Engineer: The target is desumoylating isopeptidase 1: MEPPNLYPVKLYVYDLSKGLARRLSPIMLGKQLEGIWHTSIVVHKDEFFFGSGGISSCPPGGTLLGPPDSVVDVGSTEVTEEIFLEYLSSLGESLFRGEAYNLFEHNCNTFSNEVAQFLTGRKIPSYITDLPSEVLSTPFGQALRPLLDSIQIQPPGGNAVGRPNGQS

The starting nanobody, numbered sequentially along its chain: EVQLVESGGGLVQPGGSLRLSCAASGFTLNLYFESWVRQAPGKGLEWVSYIASPPGDKNYADSVKGRFTISRDNSKNTLYLQMNSLRAEDTASYYCARRVFFAPEFAVWGQGTLVTVSS

Predicted structure:
């Protein structure tokens, strides 16, 4: 009997601010931030992420954000591509519909954390998931929240994954 | 409202050069990222380059590094992509796009300009 296949699971981490948060946050927030994090899960030779358009995929590094700023090893999974895509379809029809997207409470990193746990039993690094609460702990962050909640966000590219009738 | 309009595409021989332009109109916020993205026939989107505005930091896909140069003329509110040493695999529709520094999604896209590299 052949051993089960193990598939590597990676977390692509993007600093959306490309270093500006690190340079400006002490002055603007009174609190040091190291970045503004967006993440995606790479497994089965595709990159998967969540945005206001729902769950999307692309070839690794194929988003409009360019290359990731870092790559984190999240472990390995026995979950096959077929089972994984069925799982994502279910998430896209429920918890991770595009309409549920929220920059602070239900975002791309919420998705990556959920998927990482499903695939490997491991959470993504906490500095990523803690970022919204760190921003909202400052007076500037509290003042900024109503503005950010009103902004319409367009997907960064990729192919829709999940709901049969799509999202958007 | 911001609008982006690409121009400068066309037919060019291998080894040739083209300069793409992306003219922006309307009021814009400071502190945004501008990108060039391309889509070859029958393929998905491929990121090519970005520039931060400000401070002007740039980056390129490995497939174009050393051959393409992104730049911006703030006085004309225009983004450029200088493409040198063009190859057949550079054939694609080229799009410019703009995003804010705190969200992964792009708020504004151009309509695209076609570049064909053929003998």
């Amino acid at each position: 009997m052949e051993p089960p296949n193990l598939y590597p699971v990676k977390l692509y981490v993007y600093d959306l601010s490309k270093g500006l948060a690190r340079r400006l946050s002490p002055i603007m927030l009174g609190k040091q931030l190291e970045g503004i994090w967006h993440t995606s899960i790479v497994v089965h030779k595709d990159e998967f992420f969540f945005g206001s358009g729902g769950i999307s995929s692309c070839p690794p590094g194929g988003t409009l954000l360019g290359p990731p700023d870092s790559v984190v090893d999240v472990g390995s999974t026995e979950v096959t591509e077929e089972i994984f895509l069925e799982y994502l379809s279910s998430l896209g029809e429920s918890l991770f519909r595009g309409e549920a997207y929220n920059l602070f409470e239900h975002n791309c990193n919420t998705f990556s954390n959920e998927v990482a746990q499903f695939l490997t039993g491991r959470k993504i690094p906490s500095y990523i998931t803690d970022l919204p609460s760190e921003v909202l702990s400052t007076p500037f962050g509290q003042a900024l929240r109503p503005l950010l909640d009103s902004i319409q966000i367009q997907p960064p590219g990729g192919n829709a994954v999940g709901r049969p009738n799509g999202q958007s | 409202e911001v609008q982006l309009v690409e121009s400068g595409g066309g037919l060019v021989q291998p080894g040739g050069s083209l300069r793409l332009s992306c003219a922006a109109s309307g009021f814009t916020l400071n502190l945004y990222f501008e990108s060039w993205v391309r889509q070859a026939p029958g393929k998905g989107l491929e990121w090519v380059s970005y520039i931060a505005s400000p401070p002007g930091d740039k980056n390129y896909a490995d497939s174009v590094k050393g051959r393409f140069t992104i730049s911006r003329d703030n006085s004309k509110n225009t983004l450029y992509l200088q493409m040198n040493s063009l190859r057949a695999e550079d054939t694609a529709s080229y799009y410019c796009a703009r995003r804010v520094f705190f969200a992964p999604e792009f708020a504004v896209w151009g309509q695209g300009t076609l570049v064909t590299v053929s003998s």

Analyst: Every structure and outcome here is a computed prediction, with nothing measured in a lab.

Engineer: Take binder phenylalanine 33 to leucine, serine 35 to alanine and proline 55 to lysine. Phe33 rests on target Ser17 and Lys18, Pro55 on target Leu20, and Ser35 has no steady partner. Is affinity likely to rise or fall?

Analyst: It is predicted to fall sharply, with no reliable pose. Shrinking Phe33 or putting charge beside a leucine could be responsible, but the edits can't be separated.

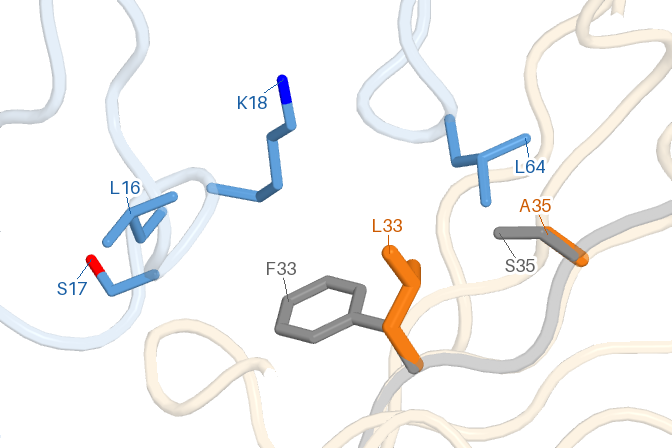
Phenylalanine 33 to leucine and serine 35 to alanine on the earlier pose near target Ser17 and Lys18, with old side chains gray, new ones orange and target residues blue. Only one of the repeated predictions is pictured each time, with dashes for its possible hydrogen bonds; the discussion ignores those that don't recur across predictions.

Engineer: Should leucine 29 to phenylalanine be avoided? This CDR1 residue makes no lasting target contact.

Analyst: Not necessarily; predicted binding is about the same. The ring finds no partner either, which probably explains it. The starting design remains the parent sequence.

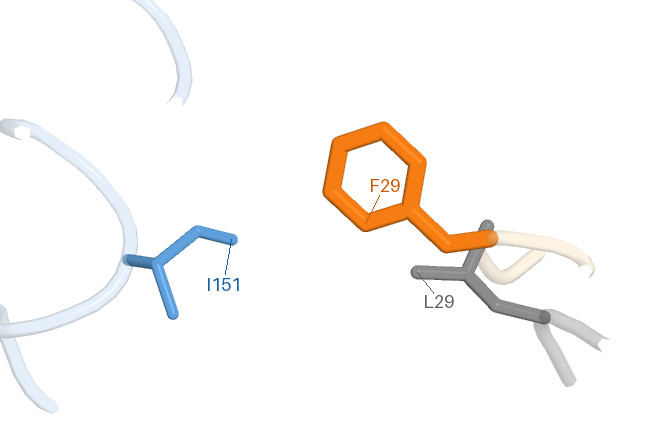
Leucine 29 to phenylalanine, with target Ile151.

Engineer: Tyr50 lies against target Lys18, Glu105 hydrogen-bonds to target Ser52's backbone, and Phe106 meets target Leu64. Do tyrosine 50 to leucine, glutamate 105 to arginine and phenylalanine 106 to leucine loosen the hold?

Analyst: Yes, the predicted hold is far weaker, and the binder can't be placed confidently. Losing two rings or reversing a charge could each contribute.

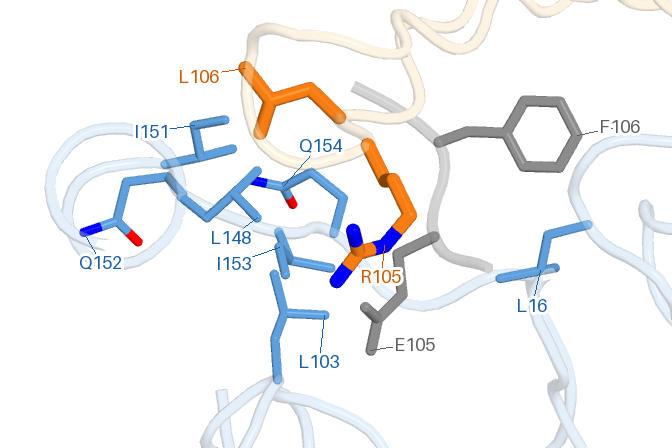
Glutamate 105 to arginine and phenylalanine 106 to leucine on the earlier pose, near target Leu103 and Ile153.

Engineer: In CDR3, Phe101 touches target Ser17 and shares a backbone hydrogen bond with it. Assess phenylalanine 101 to isoleucine.

Analyst: It is likely to lose affinity. Isoleucine still touches Ser17, but the hydrogen bond goes and the pose shifts. Binder Phe102 trades target Leu103 for Leu144, Glu105 gains target Tyr101, and Phe106 leaves target Leu64. In this setting, those losses seem to outweigh the gains.

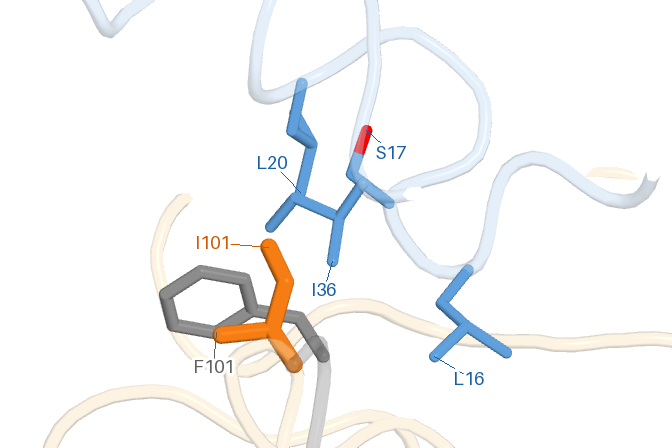
Phenylalanine 101 to isoleucine, with target Ser17, Leu20 and Ile36.

Engineer: Should we avoid combining proline 55 to arginine, phenylalanine 101 to leucine and alanine 103 to serine? The old residues contact target Leu20, Ser17 and, faintly, Leu16, respectively.

Analyst: Yes, predicted binding drops steeply, leaving no dependable pose. Both variants with a positive charge at 55 fare badly, though neither isolates it.

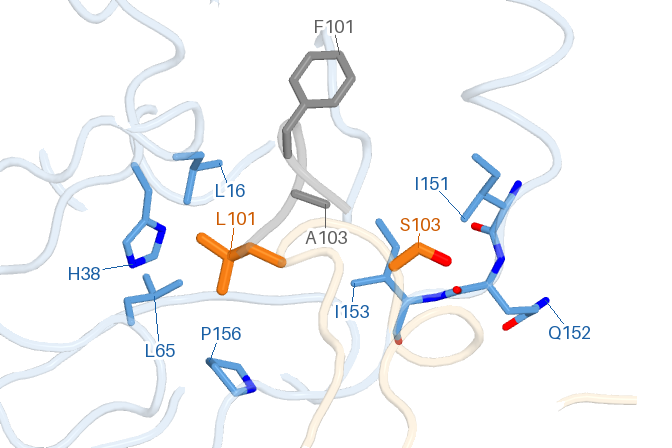
Phenylalanine 101 to leucine and alanine 103 to serine on the earlier pose, near target Leu16 and His38.

Engineer: Pro54 grazes target Leu20, Val100 has no steady contact, and Ala107 brushes target Gln154. Do proline 54 to isoleucine, valine 100 to threonine and alanine 107 to serine reduce the hold?

Analyst: No, the predicted hold becomes firmer, and this is now the parent sequence. Ile54 still grazes Leu20, Thr100 brushes target Leu148 and Ile151, and Ser107 settles against target Ile153. As the pose shifts, binder Leu31 gains target Met28, Phe101 gains Leu20, and Phe102 exchanges Leu103 for Leu144. Broader hydrophobic packing may explain the gain, but no single edit can be credited.

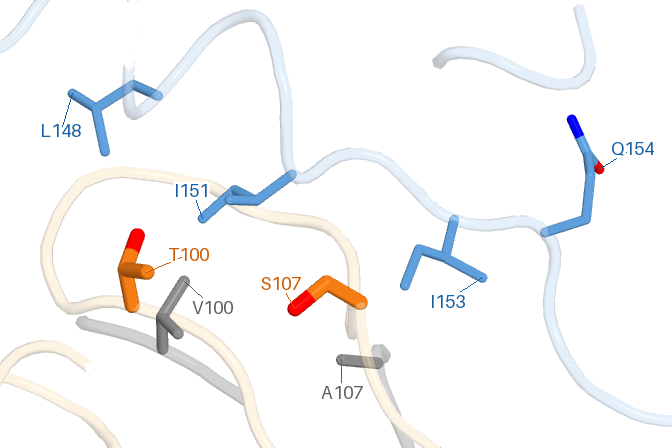
Alanine 107 to serine and valine 100 to threonine, with target Leu148, Ile151 and Ile153.

Engineer: Phe101 now leans on target Leu20. Is phenylalanine 101 to tyrosine likely to gain or lose affinity?

Analyst: It is expected to lose a great deal. Tyrosine keeps Leu20, but the pose moves and binder Ala103 leaves target Leu103. The added hydroxyl may be awkward in these greasy surroundings.

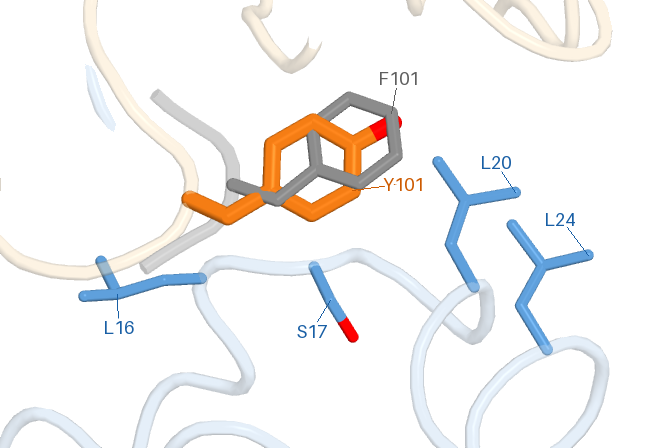
Phenylalanine 101 to tyrosine, with target Leu20 and Leu24.

Engineer: Phe102 nestles among target Ile36, Leu144 and Leu148. Should phenylalanine 102 to proline be avoided?

Analyst: Yes, computed binding falls drastically, with no trustworthy pose. Proline probably can't fill that hydrophobic patch, and it also constrains the loop's backbone.

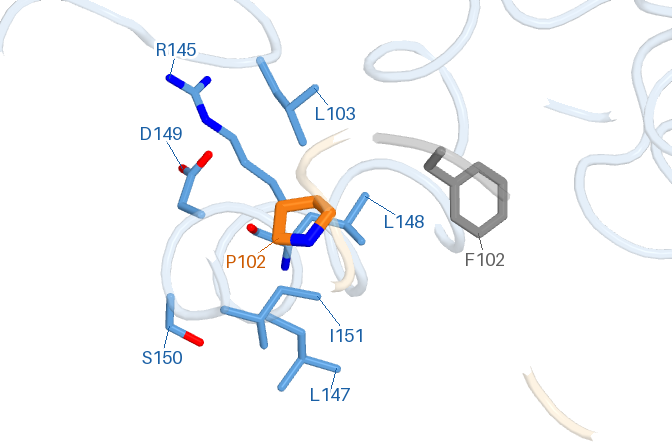
Phenylalanine 102 to proline on the earlier pose, near target Leu103 and Leu148.

Engineer: Binder Ala103 sits against target Leu103. Does alanine 103 to serine weaken the hold?

Analyst: No, the predicted hold is essentially unaffected. Serine only skims target Leu16 and Leu103, while framework Tyr95 picks up target Pro156. A similarly small residue apparently fits. The parent sequence keeps alanine.

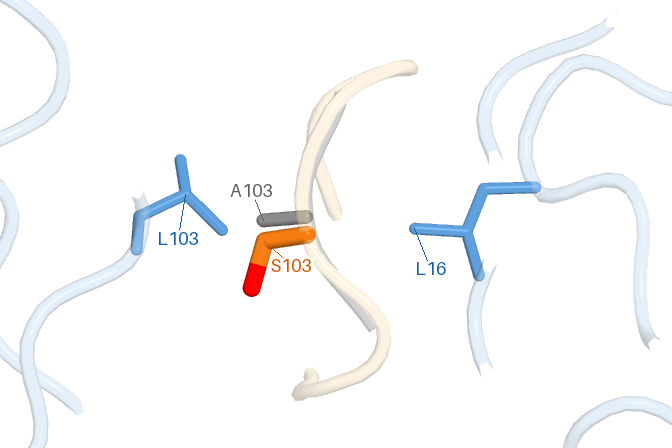
Alanine 103 to serine, with target Leu16 and Leu103.

Engineer: At that same contact with target Leu103, assess alanine 103 to lysine.

Analyst: A large loss of affinity is likely, and no convincing pose emerges. Since serine is tolerated, lysine's length or charge is the probable trouble.

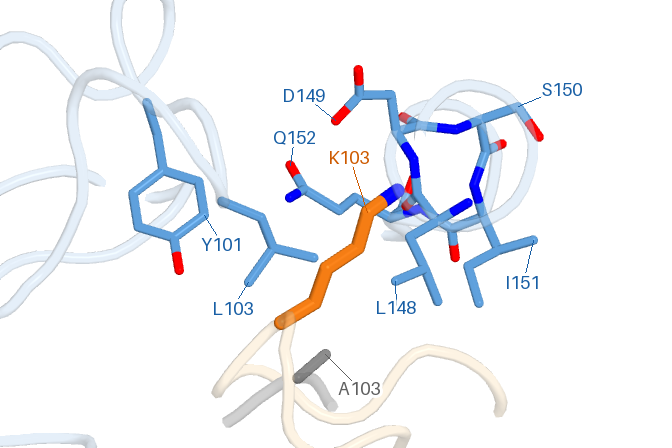
Alanine 103 to lysine on the earlier pose, near target Tyr101 and Leu103.

Engineer: Should we avoid phenylalanine 33 to tyrosine, glutamate 105 to threonine and phenylalanine 106 to valine together? Phe33 covers target Ser17 and Lys18, and Phe106 covers target Leu64. Glu105 touches target Gly51 and hydrogen-bonds to Ser52's backbone and side chain.

Analyst: Yes, modelled binding is much poorer, and the placement is uncertain. Threonine and valine may be too short to maintain those contacts, though the new tyrosine could also matter.

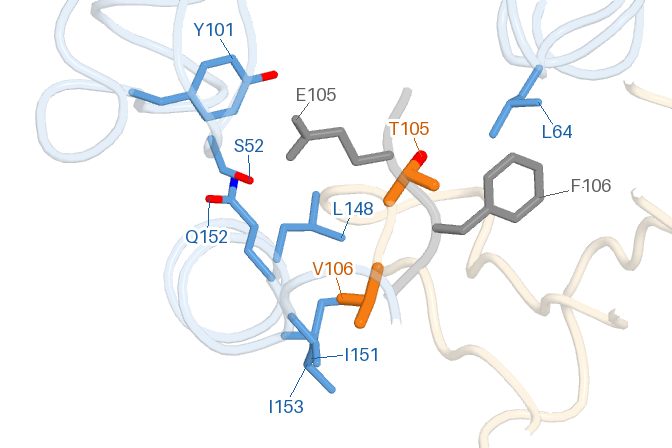
Glutamate 105 to threonine and phenylalanine 106 to valine on the earlier pose, near target Ser52 and Leu64.

Engineer: Arg99 hydrogen-bonds to target Leu16's backbone and lies along Leu16 and Leu65. Phe101 meets target Leu20, and Phe106 target Leu64. Do arginine 99 to valine, phenylalanine 101 to leucine and phenylalanine 106 to lysine reduce the hold?

Analyst: Yes, the predicted hold is greatly reduced, without a credible pose. Valine can't supply arginine's hydrogen bond, and lysine brings charge to a hydrophobic contact. Either is a plausible cause.

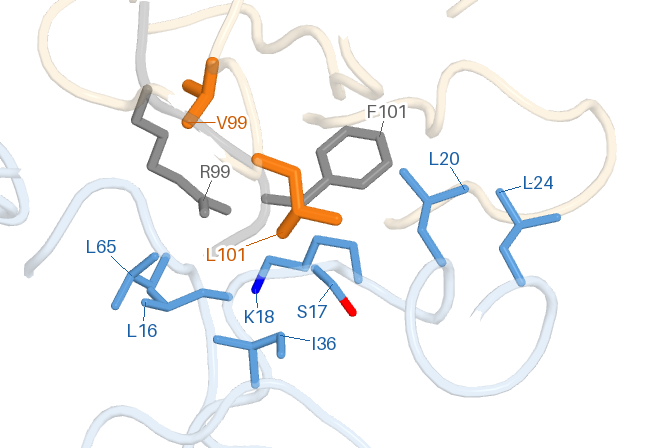
Phenylalanine 101 to leucine and arginine 99 to valine, with target Leu16, Leu20 and Leu65.

Engineer: In CDR2, Ile54 only just reaches target Leu20. How does isoleucine 54 to valine affect affinity?

Analyst: Predicted affinity holds roughly steady. Valine makes the same glancing contact, so the extra carbon seems to add little. Isoleucine stays.

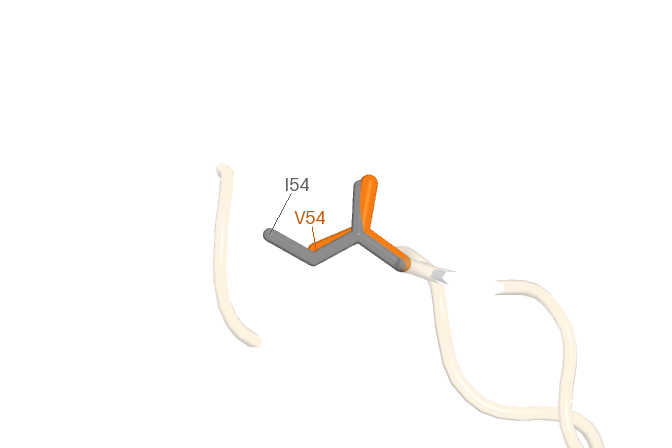
Isoleucine 54 to valine, with no target residue close enough to draw.

Engineer: Should leucine 29 to tyrosine, phenylalanine 102 to alanine and glutamate 105 to aspartate be avoided as a set? Leu29 skims target Leu144, Phe102 fills the target's Ile36, Leu144 and Leu148 patch, and Glu105 engages target Gly51 and Ser52.

Analyst: Yes, predicted binding drops. Tyr29 has no steady partner, Ala102 merely brushes target Leu16, Ile36 and Leu103, and binder Leu31 loses target Met28. Asp105 meets target Ile153 and Pro155 and still bonds to Ser52, though not to its backbone. Losing the ring at 102 is a likely contributor, but it isn't isolated.

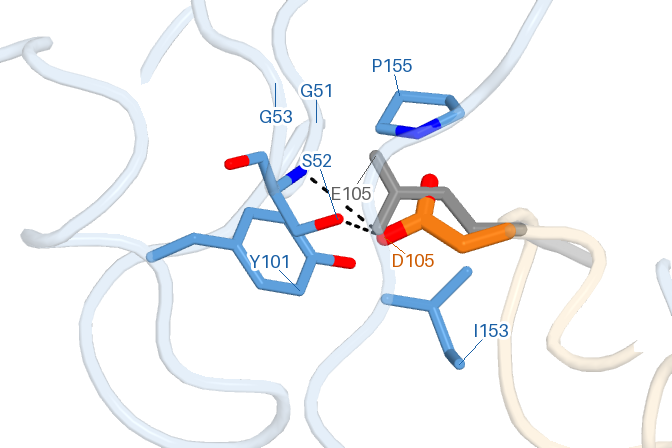
Glutamate 105 to aspartate, with target Ser52, Ile153 and Pro155.

Engineer: In the present parent sequence, with Phe101 against target Leu20, does phenylalanine 101 to isoleucine reduce the hold?

Analyst: No, the predicted hold is firmer, and this variant becomes the parent sequence. Ile101 fits against target Ser17 and Ile36, although binder Pro55 loses target Leu20. The same edit hurt earlier, when it cost a backbone hydrogen bond. Here the pose has already shifted and that bond is absent, so isoleucine may reach Ile36 at less cost.

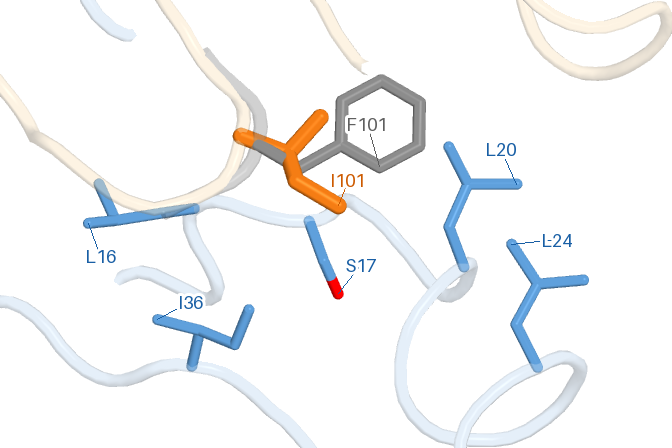
Phenylalanine 101 to isoleucine, with target Ser17, Leu20 and Ile36.

Engineer: Assess leucine 29 to valine, isoleucine 101 to tyrosine and proline 104 to isoleucine. Leu29 grazes target Leu147, Ile101 contacts target Ser17 and Ile36, and Pro104 rests on target Leu16 and His38.

Analyst: Affinity is likely to fall a long way. Val29 has no stable contact, and Ile104 only skims target Leu16, His38 and Leu65. Tyr101 touches target Leu20 and restores the backbone bond with Ser17. But the pose shifts, pulling binder Phe102 off target Ile36 and Leu144, and Ala103 off target Leu103. One hydrogen bond apparently can't repay that lost packing.

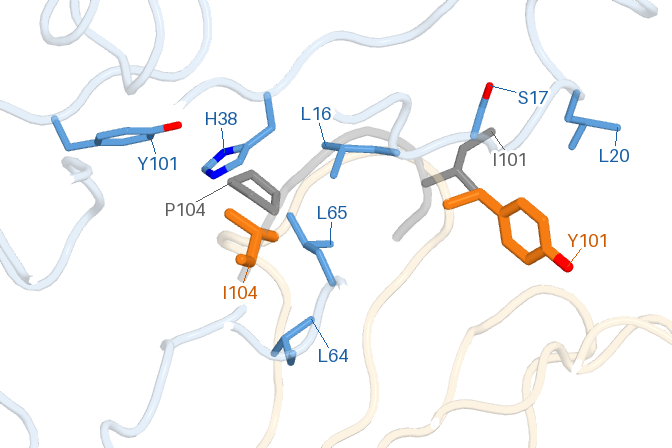
Proline 104 to isoleucine and isoleucine 101 to tyrosine, with target Leu16, Ser17 and His38.

Engineer: Gly56 in CDR2 has no regular target contact. Should glycine 56 to glutamine be avoided?

Analyst: Yes, predicted binding declines. Glutamine finds no partner, and binder Glu105 slips off target Gly51. The contacts don't really explain this; the loop may need glycine's flexibility.

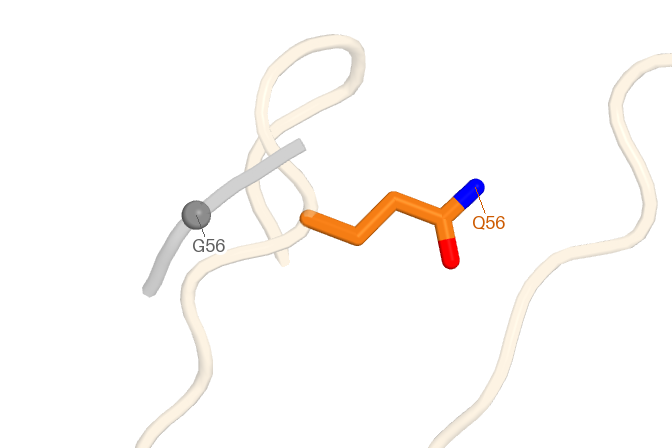
Glycine 56 to glutamine, with the old binder laid onto the new pose and no target residue near enough to draw.

Engineer: Pro104 sits on target Leu16 and His38. Does proline 104 to arginine weaken the hold?

Analyst: Yes, the predicted hold is much weaker. Arginine hydrogen-bonds to His38 and reaches target Phe49 and Thr63, but the pose moves. Binder Ala103 loses target Leu103, while Glu105 loses target Ile153 and one bond to Ser52. Compact, rigid proline probably keeps its neighbors aligned.

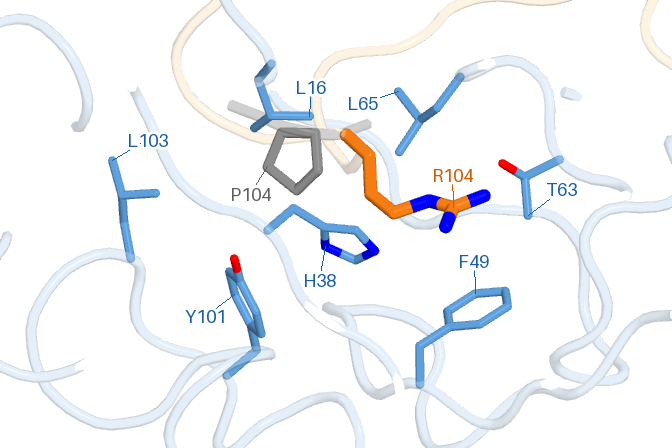
Proline 104 to arginine, with target His38, Phe49 and Thr63.

Engineer: Which design is best overall?

Analyst: The one carrying proline 54 to isoleucine, valine 100 to threonine, phenylalanine 101 to isoleucine and alanine 107 to serine. It is predicted to bind far better than the start, with a confidently modelled interface: EVQLVESGGGLVQPGGSLRLSCAASGFTLNLYFESWVRQAPGKGLEWVSYIASIPGDKNYADSVKGRFTISRDNSKNTLYLQMNSLRAEDTASYYCARRTIFAPEFSVWGQGTLVTVSS

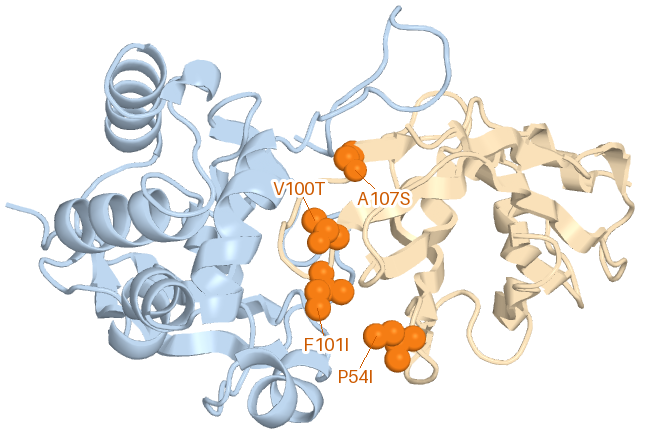
The final complex, with the target pale blue, the binder pale orange and side chains that differ from the start as orange spheres.

Engineer: What does this target want from a binder?

Analyst: The predictions favor a largely hydrophobic CDR3. They favor phenylalanine at 102 for target Ile36, Leu144 and Leu148, a small residue at 103 for target Leu103, and proline at 104 for target Leu16 and His38. Isoleucine suits 101, but only alongside the edits at 54, 100 and 107.

Binder Arg99 and Glu105 supply hydrogen bonds to target Leu16 and Ser52. Phe106 joins framework Val37, Leu45, Trp47 and Trp109 around target Leu64, while Phe33 and Tyr50 cover target Lys18. These look worth keeping, though none is changed alone.

The predictions argue against tyrosine at 101, proline at 102, long charged side chains at 103 or 104, and glutamine at 56. They also disfavor gaining a hydrogen bond at the expense of the surrounding packing.